A minibinder against the lipoprotein LpqN

The target was LpqN, a lipoprotein from Actinomycetes, and the chain used may represent just one domain of it.

Target sequence: MVLATGVALSGCADDEGAERTAPVSAAASSGAAEPSTTGEPEAEPEDTWGDVADPATVPLDAELLRGVEAVSIWEGATPQVEEGLGGGELVLGPGRSLALLVSTLPEVLAPGSSQAMLRDWSRVNGVTTSKVQELEPVVVDGQEMLRARGDNGFTVYDAFFLGDDQIGIEVVVATPIDFTDAEREEAIGQVMVTLEFE

The binder was a helical miniprotein of 90 residues.

Starting sequence: SLLKEKLKAYRVFATKLFFLKWMVINLIRKFSDDEEKNEKTIKKVRKLFKESVKEFAKKLKEIEEIEDIDKFAKDMLEKVLEKLEKILNQ

A model of the two together, with the target as the first chain:
Amino acid sequence: MVLATGVALSGCADDEGAERTAPVSAAASSGAAEPSTTGEPEAEPEDTWGDVADPATVPLDAELLRGVEAVSIWEGATPQVEEGLGGGELVLGPGRSLALLVSTLPEVLAPGSSQAMLRDWSRVNGVTTSKVQELEPVVVDGQEMLRARGDNGFTVYDAFFLGDDQIGIEVVVATPIDFTDAEREEAIGQVMVTLEFE
Amino acid sequence: SLLKEKLKAYRVFATKLFFLKWMVINLIRKFSDDEEKNEKTIKKVRKLFKESVKEFAKKLKEIEEIEDIDKFAKDMLEKVLEKLEKILNQ
């Protein structure tokens, strides 16, 4: 199945939807939101990926990616961009690749929140065979994005969500299952550090 | 609304094909060292997926009931997989 389908409702939820409609990371989503609203004079949080040794260098055509000002994919990859959908793949060897998919929604489909996007991806994600795990949020271009991860035994998918009543942006980074955590975070950081929002 | 459900279905289908394309291309290169033959096969795969997304959008416009969208999307994906199998078995 395709990686970045977590924001789309396919209507086939009916096979496993009953179990995963309650995103378990409630502690992260509910707890974090409440403290930040009262008397917060602090400086804004720093981006998760501040310094990356080899940032991605091949730009995607962001004019077709509503809400995205810029994003690049790894050197050697061939970018492919269509209305609301951009990305590509970097081949690392036989049966091993990195992939990036950026999905953006037209305003009429705006999801209302990043939490809604994460919930939908977790519920409707027909591309992973594992349970989707919510990870710690990240900060990209000064914006908090929620993060989820799943796999299918060959590929690990990290999905990142930024959404409100006007925009919905999902970024999925696919990495080989046999990457170490450090290799995976490096590959993810190389593309995520290039992501800028309008 | 019917329009909103169609847009969602289109995004799901296009996204599925986008990643499936990359997975198939990767597998072609993994299991064959014949670069010239691989590139011919890969070209057919890219064409199949591009044309399939266009056909999906065109036929989706003709659907009049929300309840018919899921079966349509499933049928279209099955057709893509059948055509893909023929390309890979050539």

The site lay mainly across the target's β-strands, where Leu85, Ala99, Leu101 and Val172 offered a nonpolar surface among polar residues such as Glu82, Glu89, Tyr157 and Glu170. Loops bearing Gly95 and Leu109 flanked it, and the starting binder laid its first helix between them. Every structure and binding effect described here is a computational prediction, with no measurement behind it. Each round made one or more replacements in the best design so far, called the template.

Round 1. With R11T, the binder was predicted to be about as tight as the template, which stayed unchanged. Arg11, on the first helix, had hydrogen-bonded to the target backbone at Glu83, Gly84 and Thr104 and rested against Gly84. The much shorter threonine only grazed the target's Leu105, and the pose moved. Those hydrogen bonds apparently added little net benefit, or the new pose made up for them.

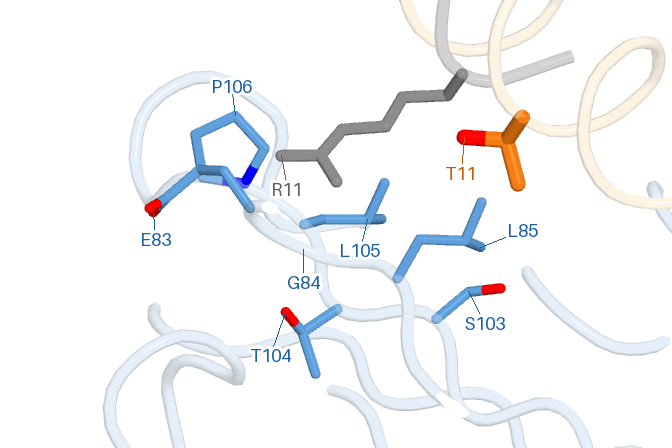
R11T near target Glu83, Gly84, Thr104 and Leu105, with the old side chain gray, the new one orange and target residues blue. Dashes in these pictures mark polar contacts in a single prediction; a bond that most other predictions lack is treated as absent in the text.

Round 2. K16Y and L20I together gave a predicted loss of affinity and were dropped. Neither Lys16 nor Leu20, both on the first helix, had held a steady contact with the target, yet the variant could not be placed with confidence. The contacts did not explain this, and the effects of the two replacements could not be separated.

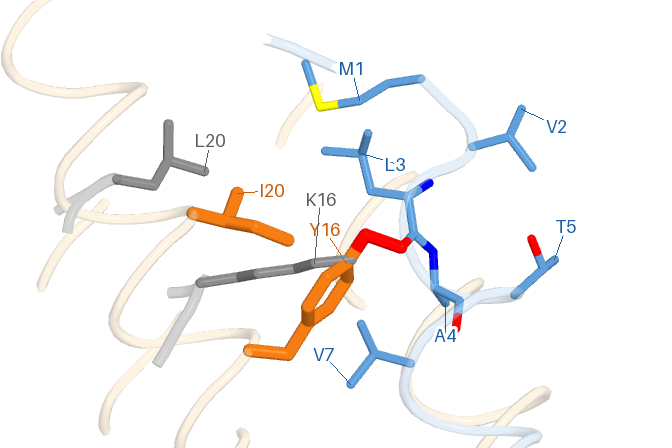
K16Y and L20I with target Met1, Val2, Leu3, Ala4, Thr5 and Val7.

Round 3. The pair L7T and F19L appeared to impair modelled binding, so the template stood. On the first helix, Leu7 had lain against the target's Leu109, and Phe19 against its Leu101 and Val172. No reliable pose emerged for the variant. Both replacements reduced nonpolar bulk at the interface, a plausible cause, although either could have been responsible.

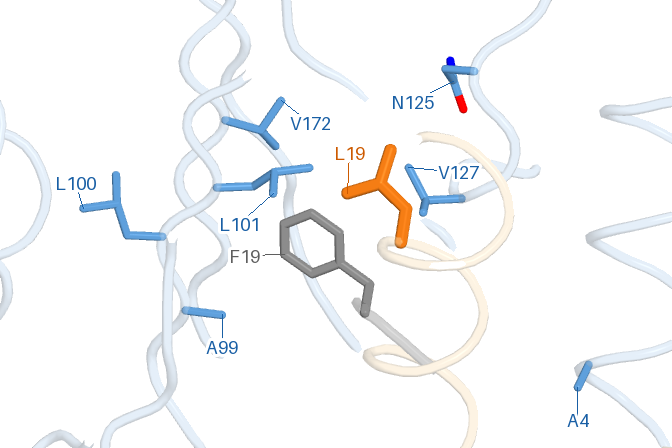
F19L among target Ala99, Leu101, Val127 and Val172.

Round 4. K4F seemed to hurt predicted binding and was discarded. Lys4, near the start of the first helix, had leaned on the target's Leu109, whereas the model with phenylalanine was too uncertain to read. A ring next to a leucine sounds favorable, but this edge of the site may better suit a flexible chain that can touch the leucine and keep its charge in water.

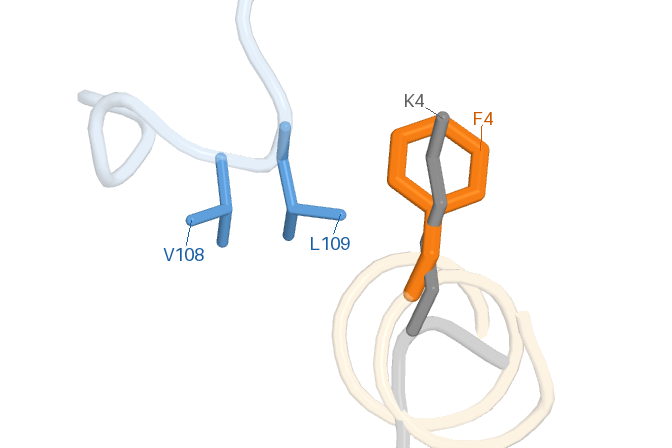
K4F beside target Val108 and Leu109.

Round 5. With L7M and W22F, the binder was predicted to be far tighter, and it became the template. Leu7 had reached only the target's Leu109, while Met7 also met Pro106. Trp22 had rested on the target's Glu89, while Phe22 covered Gly88 and Ala99 as well. The pose shifted, taking the binder's Lys4 and Lys8 off Leu109 and its Lys30 off Gly95. The smaller ring may have seated better over glycine and alanine, and the flexible methionine may have followed the loop more closely, but neither replacement was tested alone.

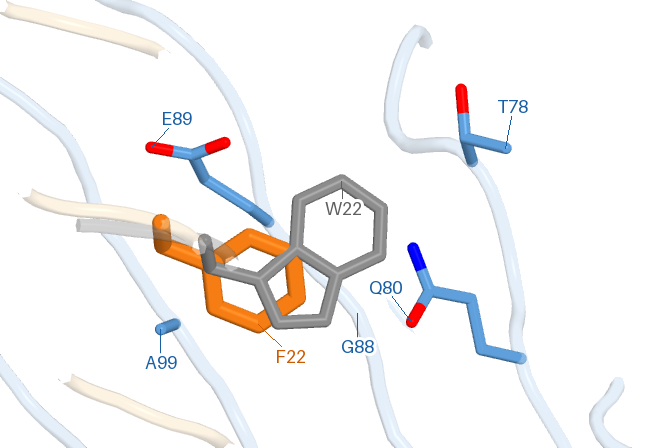
W22F with target Gln80, Gly88, Glu89 and Ala99.

Round 6. K50P left predicted affinity at parity and was not kept. Lys50, on the second helix, had just brushed the target's Glu82, and the proline was equally marginal against Gln80. The binder's Phe18 gained a contact with Gln80 too. Proline usually disturbs a helix, so the neutral result suggested that the modelled interface depended little on this position.

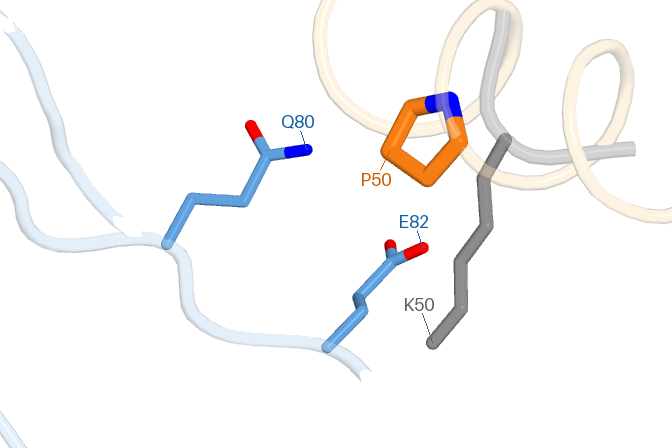
K50P near target Gln80 and Glu82.

Round 7. K16L appeared to impair modelled binding severely and was set aside. In the template's current pose, Lys16 lay against the target's Gly126. Leucine made only a glancing contact with Val124, the binder moved, and its Phe19 lost the target's Val127. Together with round 2, this hinted that position 16 preferred a long, charged side chain to a more hydrophobic one.

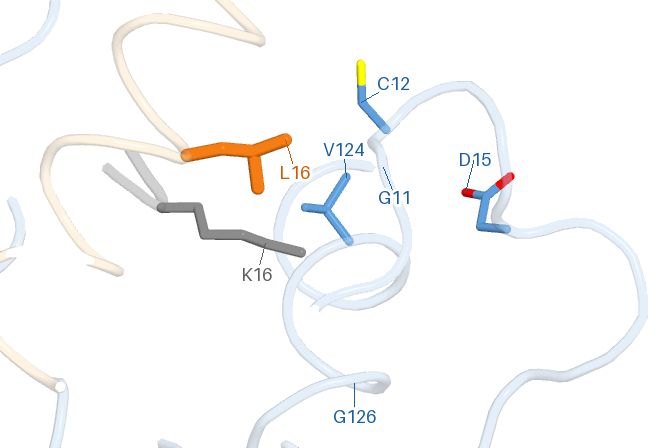
K16L near target Val124 and Gly126.

Round 8. F18Y with K21P seemed to hurt predicted binding badly, and neither was retained. Phe18 had sat on the target's Gly87, Leu100 and Leu101, and Lys21 had hydrogen-bonded to its Gln80. The variant had no dependable pose. Tyrosine may have pushed a hydroxyl into a nonpolar patch, and proline may have distorted the main binding helix besides removing the lysine's bond, but the blame could not be divided.

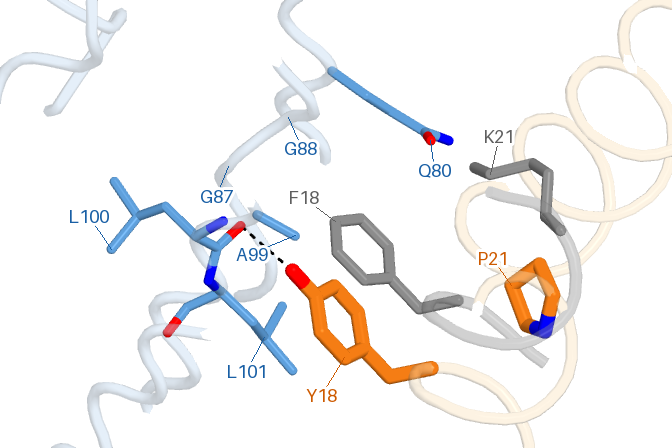
F18Y and K21P with target Gln80, Gly87, Leu100 and Leu101.

Round 9. With F22K, the binder was predicted to be much looser than the template, which was kept. Phe22 had covered the target's Gly88, Glu89 and Ala99. Lysine still touched Glu89 and Ala99, and it met and hydrogen-bonded to Ser97, but it left Gly88 and formed no salt bridge with the glutamate. In the shifted pose, the binder's Lys4 regained Leu109 and its Phe18 reached Gly88. These additions evidently could not replace a compact ring lying on a shallow stretch of strand.

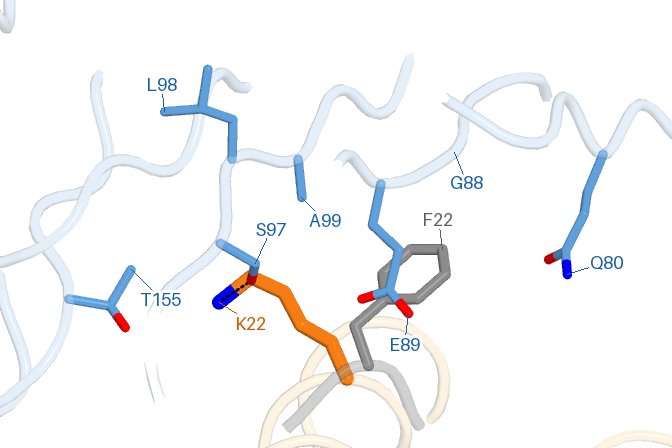
F22K with target Gly88, Glu89, Ser97 and Ala99.

Round 10. N26H brought a predicted loss of affinity and went no further. Asn26, farther along the first helix, had nestled against the target's Gly95 and hydrogen-bonded to Ser97. Histidine bonded to the Gly95 backbone but gave up both original contacts. The small amide probably fitted this turn better than the bulkier ring.

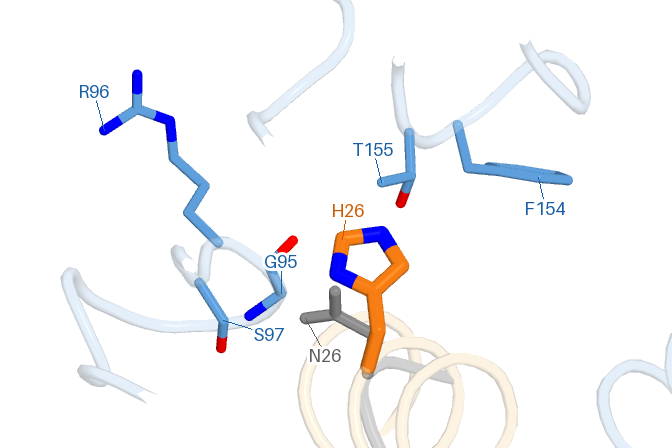
N26H near target Gly95, Arg96 and Ser97, with the old binder laid onto the new pose.

Round 11. T15K appeared to improve modelled binding, and the variant became the template. Thr15 had touched only the target's Leu101. Lysine ran along both Leu85 and Leu101 and formed a salt bridge with Glu170. As the pose adjusted, the binder's Lys4 and Lys8 returned to Leu109, its Arg11 bonded to the Thr104 backbone, and its Met7 left Leu109. Lysine seemed well matched here, with a hydrocarbon stem for the leucines and a positive tip for the acid beside them.

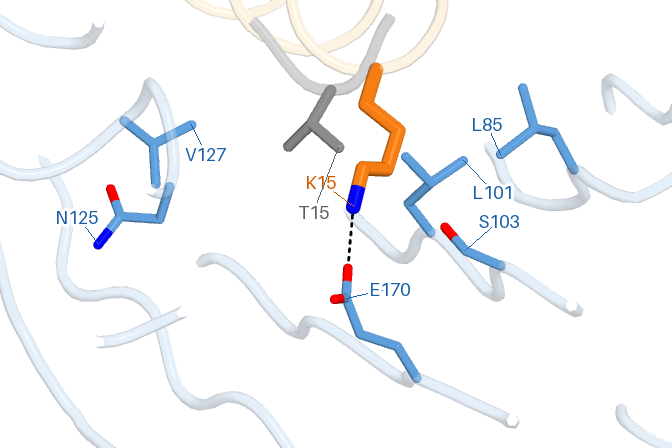
T15K with target Leu85, Leu101 and Glu170.

Round 12. A14R with M23I seemed to hurt predicted binding, and the pair was rejected. Ala14 had scarcely reached the target's Leu85, whereas arginine lay against it, formed a salt bridge with Glu82 and bonded to the Glu83 backbone. Met23 had rested on the target's Val7, while isoleucine only skimmed Asn152 and Tyr157. Meanwhile the binder's Lys15 lost Leu85, and its Phe18 lost Gly88 and Ala99. The arginine may have crowded its neighbors, or the isoleucine may have suited its polar surroundings poorly. Either way, an added salt bridge did not guarantee a better prediction.

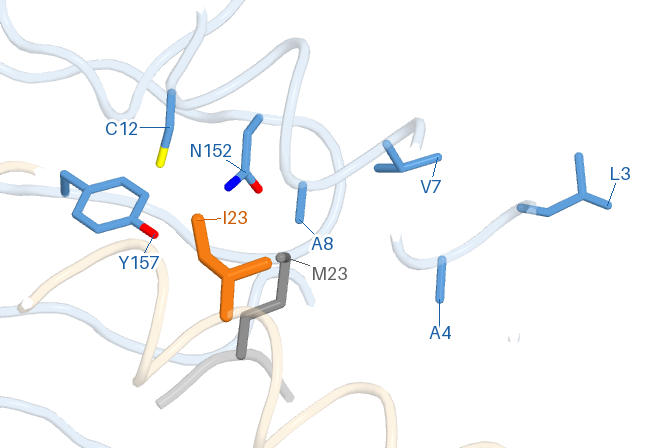
M23I with target Val7, Asn152 and Tyr157.

Round 13. With M23E, the binder was predicted to be tighter, and it took over as the template. In place of the methionine's contact with the target's Val7, glutamate hydrogen-bonded to Asn152, Thr155 and Tyr157. Their amide and hydroxyl groups can donate to a carboxylate, which neither methionine nor isoleucine could provide. That probably explained why an acid was favored even against such an acidic target.

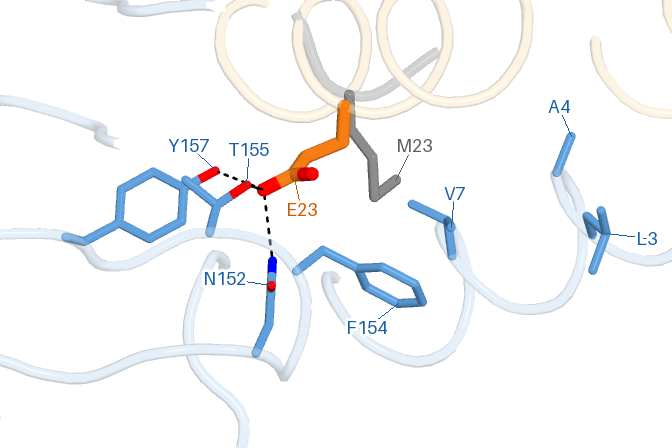
M23E with target Asn152, Thr155 and Tyr157.

Round 14. L77Y and E85N, both on the third helix, gave predicted parity and were not adopted. Leu77 had been at the limit of contact with the target's Cys12, and tyrosine settled against it. The binder's Glu85 had no stable partner, while asparagine hydrogen-bonded to the target's Thr5. Elsewhere, the binder's Arg11 lost Leu105. The new contacts with the target's N-terminal segment were perhaps worth little, or were offset by that loss.

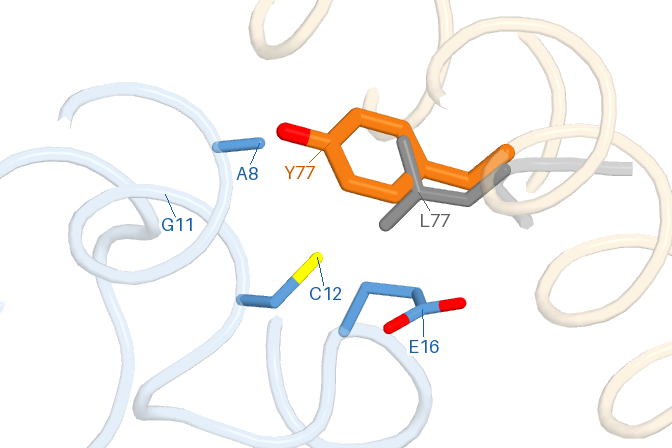
L77Y near target Ala8, Gly11 and Cys12.

Round 15. E85G appeared to have no appreciable effect on modelled binding, and the template remained. Neither glutamate nor glycine at this binder position engaged the target consistently. As with asparagine in the previous round, the result suggested a position outside the working interface.

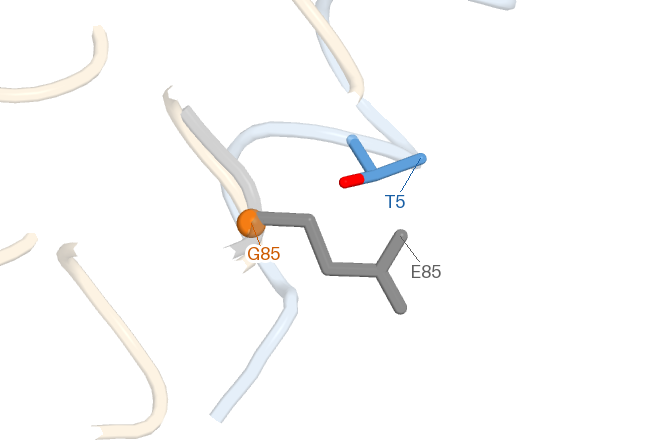
E85G near target Thr5.

The best design came from round 13 and carried L7M, T15K, W22F and M23E. It was predicted to bind far better than the starting design, and its interface was modelled with confidence.

Final sequence: SLLKEKMKAYRVFAKKLFFLKFEVINLIRKFSDDEEKNEKTIKKVRKLFKESVKEFAKKLKEIEEIEDIDKFAKDMLEKVLEKLEKILNQ

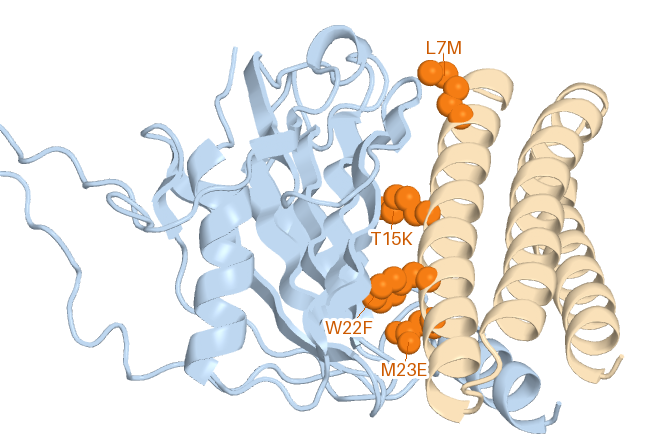
The final complex, with the target pale blue, the binder pale orange and side chains that differ from the start as orange spheres.

The predictions favored a single helix carrying nearly the whole interface, with phenylalanines at its center. The binder's Phe18 lay on the target's Gly88, Leu100 and Leu101, Phe19 on Leu101, Val127, Tyr157 and Val172, and Phe22 on the stretch from Ser97 to Ala99 and on Glu89 and Ala174. Around this core they favored polar side chains matched to specific target partners: lysine at 15 for the leucines and Glu170, glutamate at 23 for Asn152, Thr155 and Tyr157, and asparagine at 26 for Gly95 and Ser97. The binder's Lys21 and Arg46 also paired with the target's Glu89, while Lys4, Met7 and Lys8 offered long, flexible chains to the loop from Pro106 to Leu109.

The predictions argued against phenylalanine at binder position 4, leucine at 16, lysine at 22 and histidine at 26. Paired replacements also suggested caution about shrinking the nonpolar residues at 7 and 19, adding a hydroxyl at 18 or putting proline in the binding helix. The changes tried at 11, 50, 77 and 85 offered no predicted advantage.